# Antibody Fv substitutions against an Acetobacteraceae monooxygenase

The target was a monooxygenase from Acetobacteraceae. The starting antibody Fv sat against a helical stretch that mixes charged and nonpolar side chains, and reached the loop that follows it. All structures and binding effects described here were computed, not measured.

Target sequence: MADGPVVIFVDFANHDFSAERTEALKPMAEEIGRAPGFLWKIWTEDRQAGRAGGVYLFSSRALAETYVEAHRLRLAKRGVHEMVAEYRSINATLSAINHAPVGQLPSGQ

Starting Fv: VH: EVQLQQSGAELVKPGASVKLSCTASGFTRADPYVHWVKQRPEQGLEWIGRINSNDGYTKYDPKFQGKATITADTSSNSAYLQLSSLTSEDTAVYYCSRRRGSKDGYYWGQGTLVTVSA VL: DIQMTQSPSSLSASLGGKVTITCKASQDVKGLLAWYQHKPGKGPRLLIHYADLLGPGIPSRFSGSGSGRDYSFSISNLEPEDIATYYCLQSYGSYTFGGGTKLEIK

A model of the two together, with the target as the first chain:
Amino acid sequence: MADGPVVIFVDFANHDFSAERTEALKPMAEEIGRAPGFLWKIWTEDRQAGRAGGVYLFSSRALAETYVEAHRLRLAKRGVHEMVAEYRSINATLSAINHAPVGQLPSGQ
Amino acid sequence: EVQLQQSGAELVKPGASVKLSCTASGFTRADPYVHWVKQRPEQGLEWIGRINSNDGYTKYDPKFQGKATITADTSSNSAYLQLSSLTSEDTAVYYCSRRRGSKDGYYWGQGTLVTVSA
Amino acid sequence: DIQMTQSPSSLSASLGGKVTITCKASQDVKGLLAWYQHKPGKGPRLLIHYADLLGPGIPSRFSGSGSGRDYSFSISNLEPEDIATYYCLQSYGSYTFGGGTKLEIK
Repeated sequence: MADGPVVIFVDFANHDFSAERTEALKPMAEEIGRAPGFLWKIWTEDRQAGRAGGVYLFSSRALAETYVEAHRLRLAKRGVHEMVAEYRSINATLSAINHAPVGQLPSGQ
Repeated sequence: EVQLQQSGAELVKPGASVKLSCTASGFTRADPYVHWVKQRPEQGLEWIGRINSNDGYTKYDPKFQGKATITADTSSNSAYLQLSSLTSEDTAVYYCSRRRGSKDGYYWGQGTLVTVSA
Repeated sequence: DIQMTQSPSSLSASLGGKVTITCKASQDVKGLLAWYQHKPGKGPRLLIHYADLLGPGIPSRFSGSGSGRDYSFSISNLEPEDIATYYCLQSYGSYTFGGGTKLEIK
């Protein structure tokens, strides 16, 4: 109903966890930060499972979906063809109690 | 293996409603979007809207807002397009489309002809 | 609203020849641009996605290029089965098809 902030969980296969890979990804991290609606991203890794991804906050579901489509392209060009994305709305009341960095949230439902 | 099977042709009267179906097999939940596209004779292709079949979130082209309603049923791997208040302008072939990963691109159903005739 | 201007609206070419079709977007579509072939009585067939990647099973005589607002699609070594209408599709935000290009082979 309300088009407020949304959390995205992104996950995909990745087998390179080197420091060189992190350096190579810095320009992408800067580009991601300029996406419309982007607020922040936590870059995530699971070395044992060979997975990488992120937890993101976007200002709206619509802008998040636009980003996900663009990111699928970016990953496809790098040989990643199975990117999973899940969306979650935010419980503002509970998140505020824990001081979550979720920006301004509507009061109540 | 990979298939989008659409429901059969419809002959309907102006003012009525119709509900078209699209049943998928061989797709993953990684790319859950089902799209609906309209094609009138000698006209181009028009995107109607899409649904995220995992959570039901929809988006429509503004000119189909109020005309079209897209729904999904995950238990049957089906998506639906309902068209309301039919007029002659709704006479067209309607396609559903879904991607199976970014390597494979979009697959298309065979199309469903809707004919609106008094 | 993103508008797609596709050119030309029709064209005619010889077997074995090459054609180029263009699409210009009203704003940057970030490379989220696909090319489809459409024949009467059949669903559209994906040829190129992400501006320049071949769809599955698509021969390399089809190609795409471009970025930002400006995209091109080419068919070389034209064959009789290439008689069709061709569309670009942008998928940044919402989806918008170009107006189409009818290709005839003489």

Numbering is sequential along each chain. At the start, heavy R50, D55 and R99 formed salt bridges with target E65, R61 and E69 respectively, and heavy S102 hydrogen-bonded to target H81. Light L32 and Y50 shared a nonpolar patch made of target A70, L73 and A76, while light D52 paired with target K77.

## Variant 1

Heavy Y57D with light D52Q was predicted to bind far more weakly than the start, which remained the baseline. Heavy Y57 had rested against target R61 and E65, and light D52 had paired with target K77. No reliable pose emerged, but losing both the ring and the salt bridge could explain the drop.

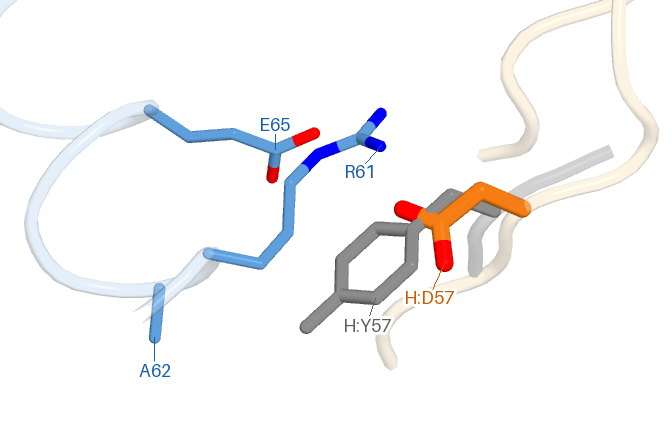
Heavy Y57D is overlaid on the earlier pose near target R61, A62 and E65, with the old side chain gray, the new one orange and target residues blue. The close-ups each come from a single predicted structure, whose polar contacts are dashed; a bond that most other predictions lack is treated as absent in the text.

## Variant 2

With heavy K103M and light Y50W, computed binding went down sharply, and neither was kept. Heavy K103 had lain against target H81, and light Y50 against target L73 and A76. Tryptophan may have been too bulky for that helical surface, though the variant could not be placed with confidence.

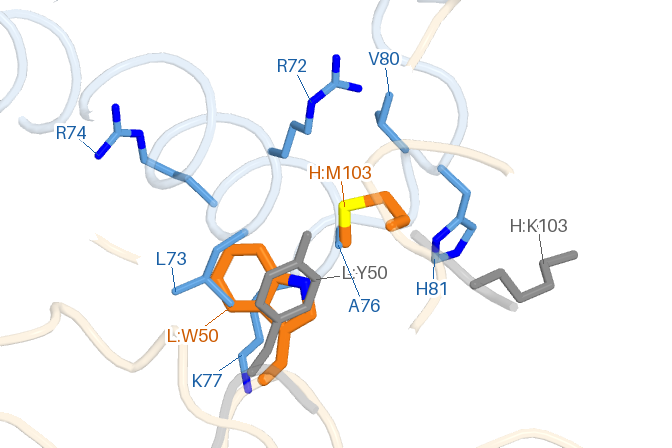
Light Y50W and heavy K103M are overlaid on the earlier pose near target L73, A76, K77 and H81.

## Variant 3

Heavy A30Q and light G31F were predicted to destabilize the complex greatly, so the baseline stood. Heavy A30 had made a backbone hydrogen bond to target R72, and light G31 had grazed target L73. The new pose was uncertain; a phenyl ring replacing glycine might have crowded or reshaped CDR-L1.

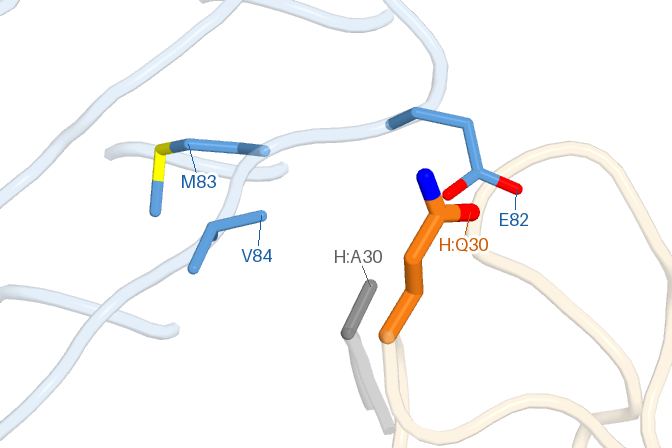
Heavy A30Q is superimposed on the earlier pose with target E82, M83 and V84.

## Variant 4

Heavy G101L and light G93I were predicted to boost binding greatly, and this variant became the baseline. Heavy L101, in CDR-H3, brushed target R72 and M83 as well as H81 and E82, while light I93 only grazed target T66, as glycine had.

Elsewhere, heavy D31 gained a salt bridge to target R72, and heavy Y33 gained a hydrogen bond to target R61 and packing against Y87. Heavy A30 lost its bond to target R72, and heavy K103 its packing against target H81. The benefit may therefore have come indirectly, through resettled loops.

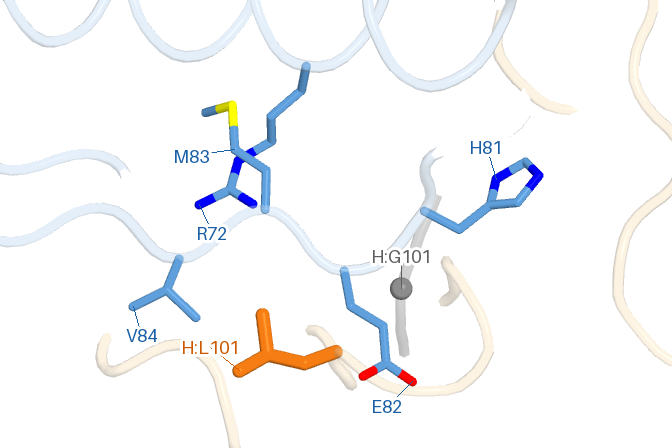
Heavy G101L is shown with target R72 and H81 through V84.

## Variant 5

Light K30L, I93G and Y95R together were predicted to bind more tightly and were carried forward, restoring glycine at light 93. Before and after, these positions made only glancing contact with target L73, T66 and E69 respectively, and light L32 lost its packing against target A70. Arginine near a glutamate may have helped electrostatically, but the contacts gave no clear explanation.

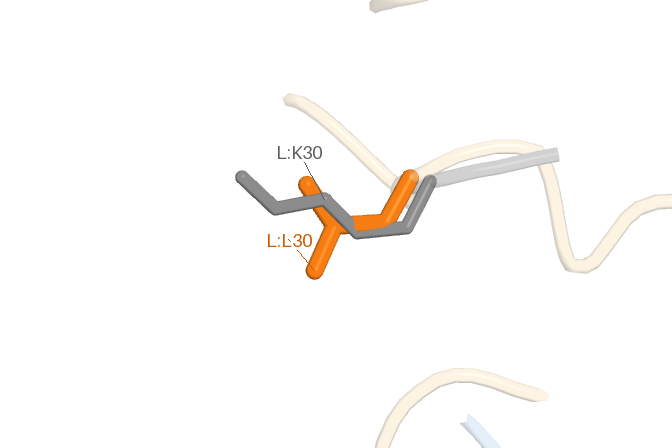
Light K30L is shown with no target residue close enough to draw.

## Variant 6

Heavy D104A, light L32F and light G93P were predicted to diminish binding severely and were dropped. In the baseline, heavy D104 had hydrogen-bonded to target H81, and light L32 had fitted against target E69 and L73. Without a dependable pose, the lost polar group, the bulkier ring and proline's backbone constraint all remained possible causes.

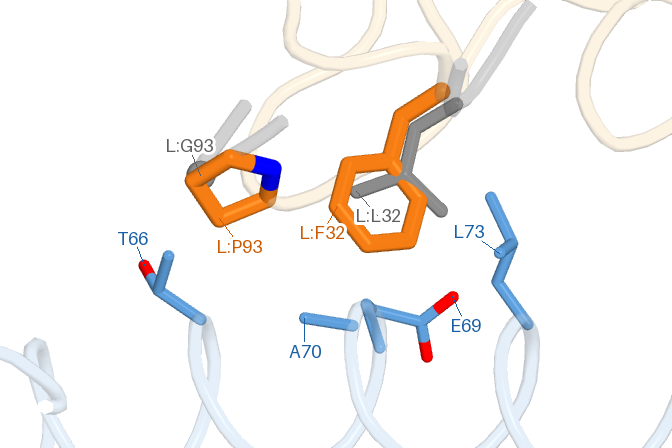
Light L32F and G93P are overlaid on the earlier pose beside target T66, E69, A70 and L73.

## Variant 7

After heavy R99E and light Y50I, computed binding went down steeply, leaving the baseline unchanged. Heavy R99 had packed against target R72 despite their like charges, whereas glutamate found no lasting contact. Light I50 touched target L73 and K77 but lacked the tyrosine's packing on A76 and backbone hydrogen bond to K77.

The pose shifted: heavy Y33 and R50 gained contacts with target E69, while heavy Y33 lost those with target R61 and Y87, and heavy D104 its bond to target H81. Relieving an apparent repulsion seemingly could not offset these losses.

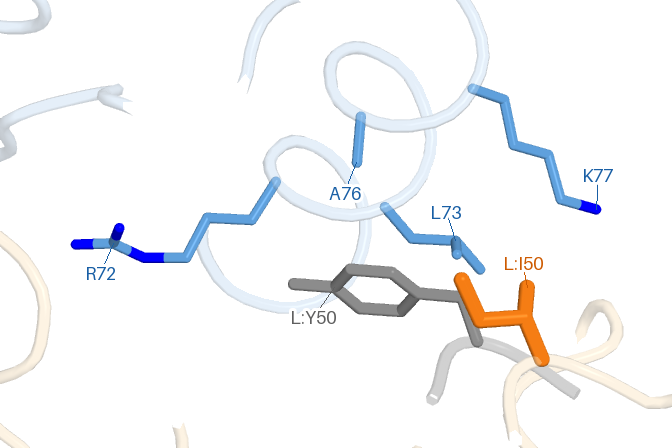
Light Y50I appears beside target R72, L73, A76 and K77.

## Variant 8

The variant carrying heavy Y57D, light G93R and light R95A was predicted to bind much more weakly and was set aside. Heavy Y57 had contacted target M1, R61 and E65, while light G93 and R95 had skimmed target T66 and E69. No trustworthy pose resulted. Aspartate plausibly gave up aromatic packing and brought negative charge too near target E65.

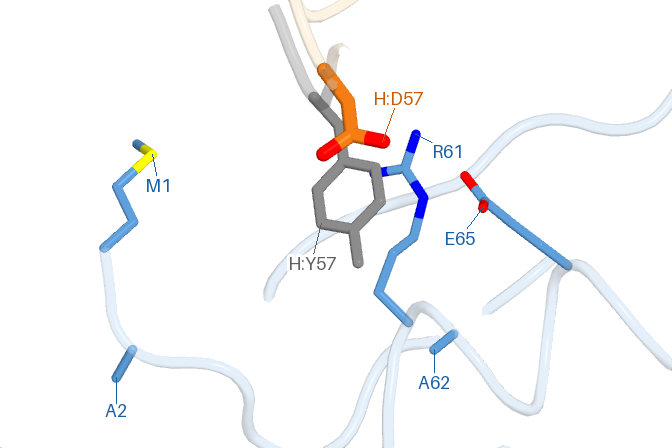
Heavy Y57D is shown with target M1, A2, R61, A62 and E65.

## Variant 9

Heavy G56E and light G31H were predicted to destabilize the complex and were not retained. Neither new side chain held a target contact, and light 31 no longer grazed target L73. Target R72 exchanged heavy D31 for heavy D104 and Y106 as partners, while heavy Y33 lost its hold on target R61 and Y87. That trade was apparently unfavorable.

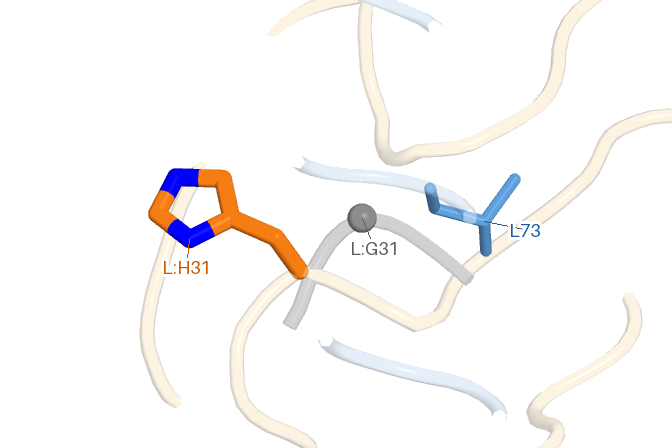
Light G31H appears with target L73.

## Variant 10

With heavy G56F and light S91Y, computed binding went down, and the baseline held. Heavy 56 still had no steady partner, and light 91 still only brushed target E69. Light Y50 gained packing against target R72, so the contacts did not account for the decline.

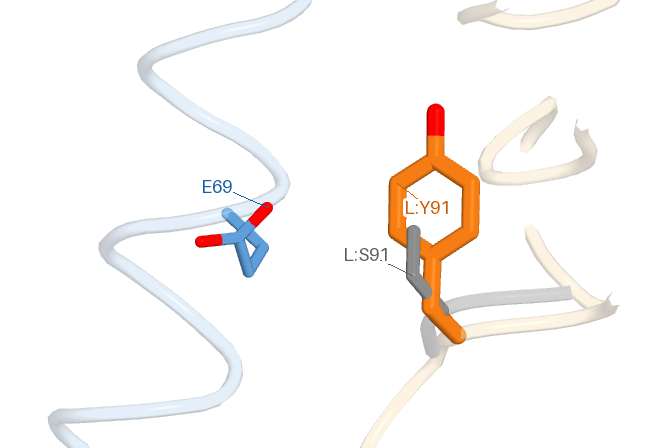
Light S91Y is shown near target E69.

## Variant 11

Heavy G56R, heavy L101Y and light D52Y were predicted to diminish binding greatly and were discarded. Heavy G56 had lacked a steady contact, heavy L101 had skimmed target H81 through M83, and light D52 had paired with target K77. The pose was unresolved. Losing that charge pair was a plausible cause, though not separable from the heavy substitutions.

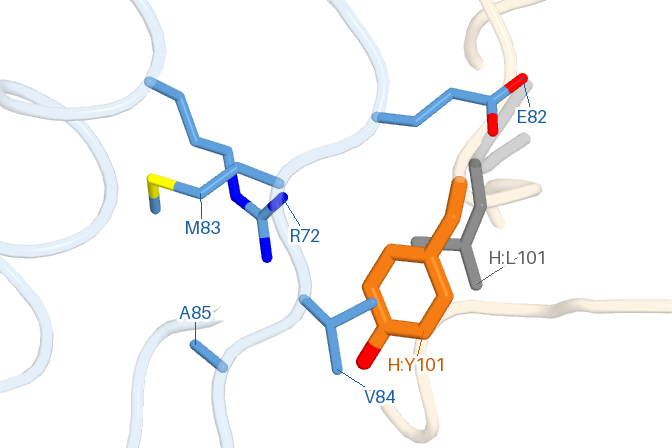
Heavy L101Y is shown with target R72 and E82 through A85.

## Variant 12

Combining heavy G56D, heavy Y57A and light L32F sent computed binding far down, so none was adopted. Alanine removed the ring that had covered target M1, R61 and E65, and phenylalanine enlarged a side chain already seated against target E69 and L73. A gap in one place and crowding in another could have been responsible, but there was no reliable pose to check.

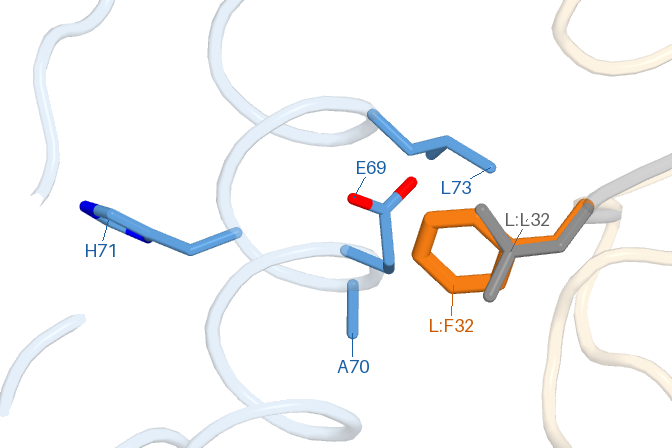
Light L32F is superimposed on the earlier pose near target E69, A70, H71 and L73.

## Variant 13

Heavy R100Y and G105L were predicted to stabilize the complex and entered the baseline. Neither position held a target contact before or after. However, heavy S102 replaced heavy D104 as the partner of target H81, packing against it and hydrogen-bonding to it, including backbone to backbone. Light L53 lost its packing against target A76. The substitutions may have favored a CDR-H3 shape that presented the serine better.

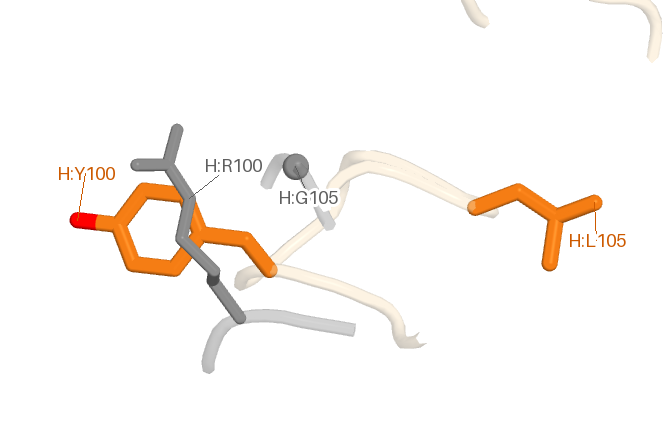
Heavy R100Y and G105L appear with no target residue near enough to draw.

## Variant 14

Heavy S102G with light D52S was predicted to bind far more weakly, and the baseline stayed. The original residues had held target H81 and K77 respectively. Glycine lacks the hydroxyl and may have loosened CDR-H3, while serine cannot replace aspartate's charge. The variant could not be positioned confidently.

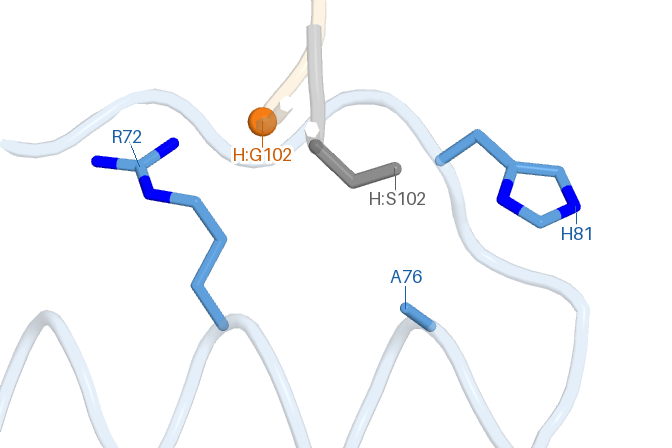
Heavy S102G is shown with target R72, A76 and H81.

## Variant 15

With heavy Y57W and L101W, computed binding went up, and both were kept. Heavy W57 retained packing against target R61, gave up E65, and spread over the N-terminal M1, A2 and D3. Heavy W101 lay along target E82, M83 and V84, where leucine had covered H81 and E82. The broad indole rings probably buried more surface at the site's edges, although neither was tested alone.

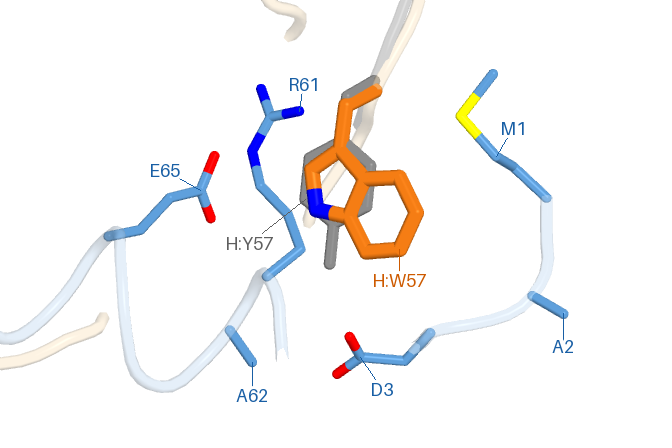
Heavy Y57W appears beside target M1, A2, D3, R61, A62 and E65.

## Variant 16

Heavy Y33E and light D52Q were predicted to destabilize the complex severely and were rejected. Heavy Y33 had hydrogen-bonded to target R61 and E65 and packed against E65 and Y87. Glutamate lost these contacts and sat near target E65 and E69, where repulsion was likely. Light Q52 lost the salt bridge to target K77, and light Y50 its hydrogen bond to that residue. Heavy S102 also lost a hydrogen bond to target H81.

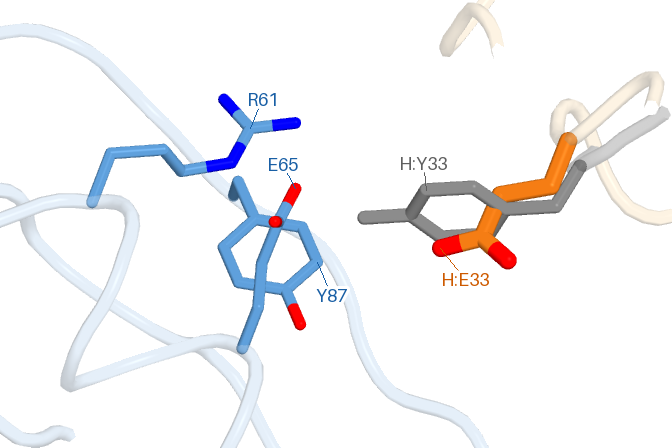
Heavy Y33E is shown with target R61, E65 and Y87.

## The resulting design and the target's preferences

Variant 15 was the best design, predicted to bind far more tightly than the start, with a confidently modelled interface. It carried heavy Y57W, R100Y, G101W and G105L, and light K30L and Y95R.

Final Fv: VH: EVQLQQSGAELVKPGASVKLSCTASGFTRADPYVHWVKQRPEQGLEWIGRINSNDGWTKYDPKFQGKATITADTSSNSAYLQLSSLTSEDTAVYYCSRRYWSKDLYYWGQGTLVTVSA VL: DIQMTQSPSSLSASLGGKVTITCKASQDVLGLLAWYQHKPGKGPRLLIHYADLLGPGIPSRFSGSGSGRDYSFSISNLEPEDIATYYCLQSYGSRTFGGGTKLEIK

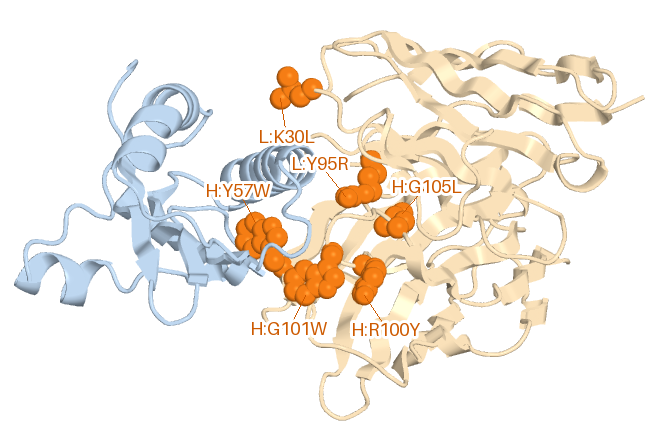
The whole final complex shows the target in pale blue, the binder in pale orange, and side chains that differ from the start as orange spheres.

The predictions favored complementary charges along the helical stretch: acidic heavy D55 and light D52 opposite target R61 and K77, basic heavy R50 opposite target E65, and heavy R99 and light R95 opposite target E69. Heavy Y33 and S102 combined hydrogen bonding with packing. Light L32 and Y50 covered the patch around target L73, and light Y92 rested on target T66. Tryptophans at heavy 57 and 101 were favored as a pair, as were tyrosine and leucine at heavy 100 and 105, away from direct contact.

The predictions disfavored variants with acids at heavy 33, 57 or 99, truncation of heavy 57 or 102, larger rings at light 32 or 50, or replacement of light D52, light G31 or heavy G56. Each came with other substitutions, so these are cautions about combinations. Overall, the predictions favored preserving the charge pairs and central packing while extending aromatic contact at the edges.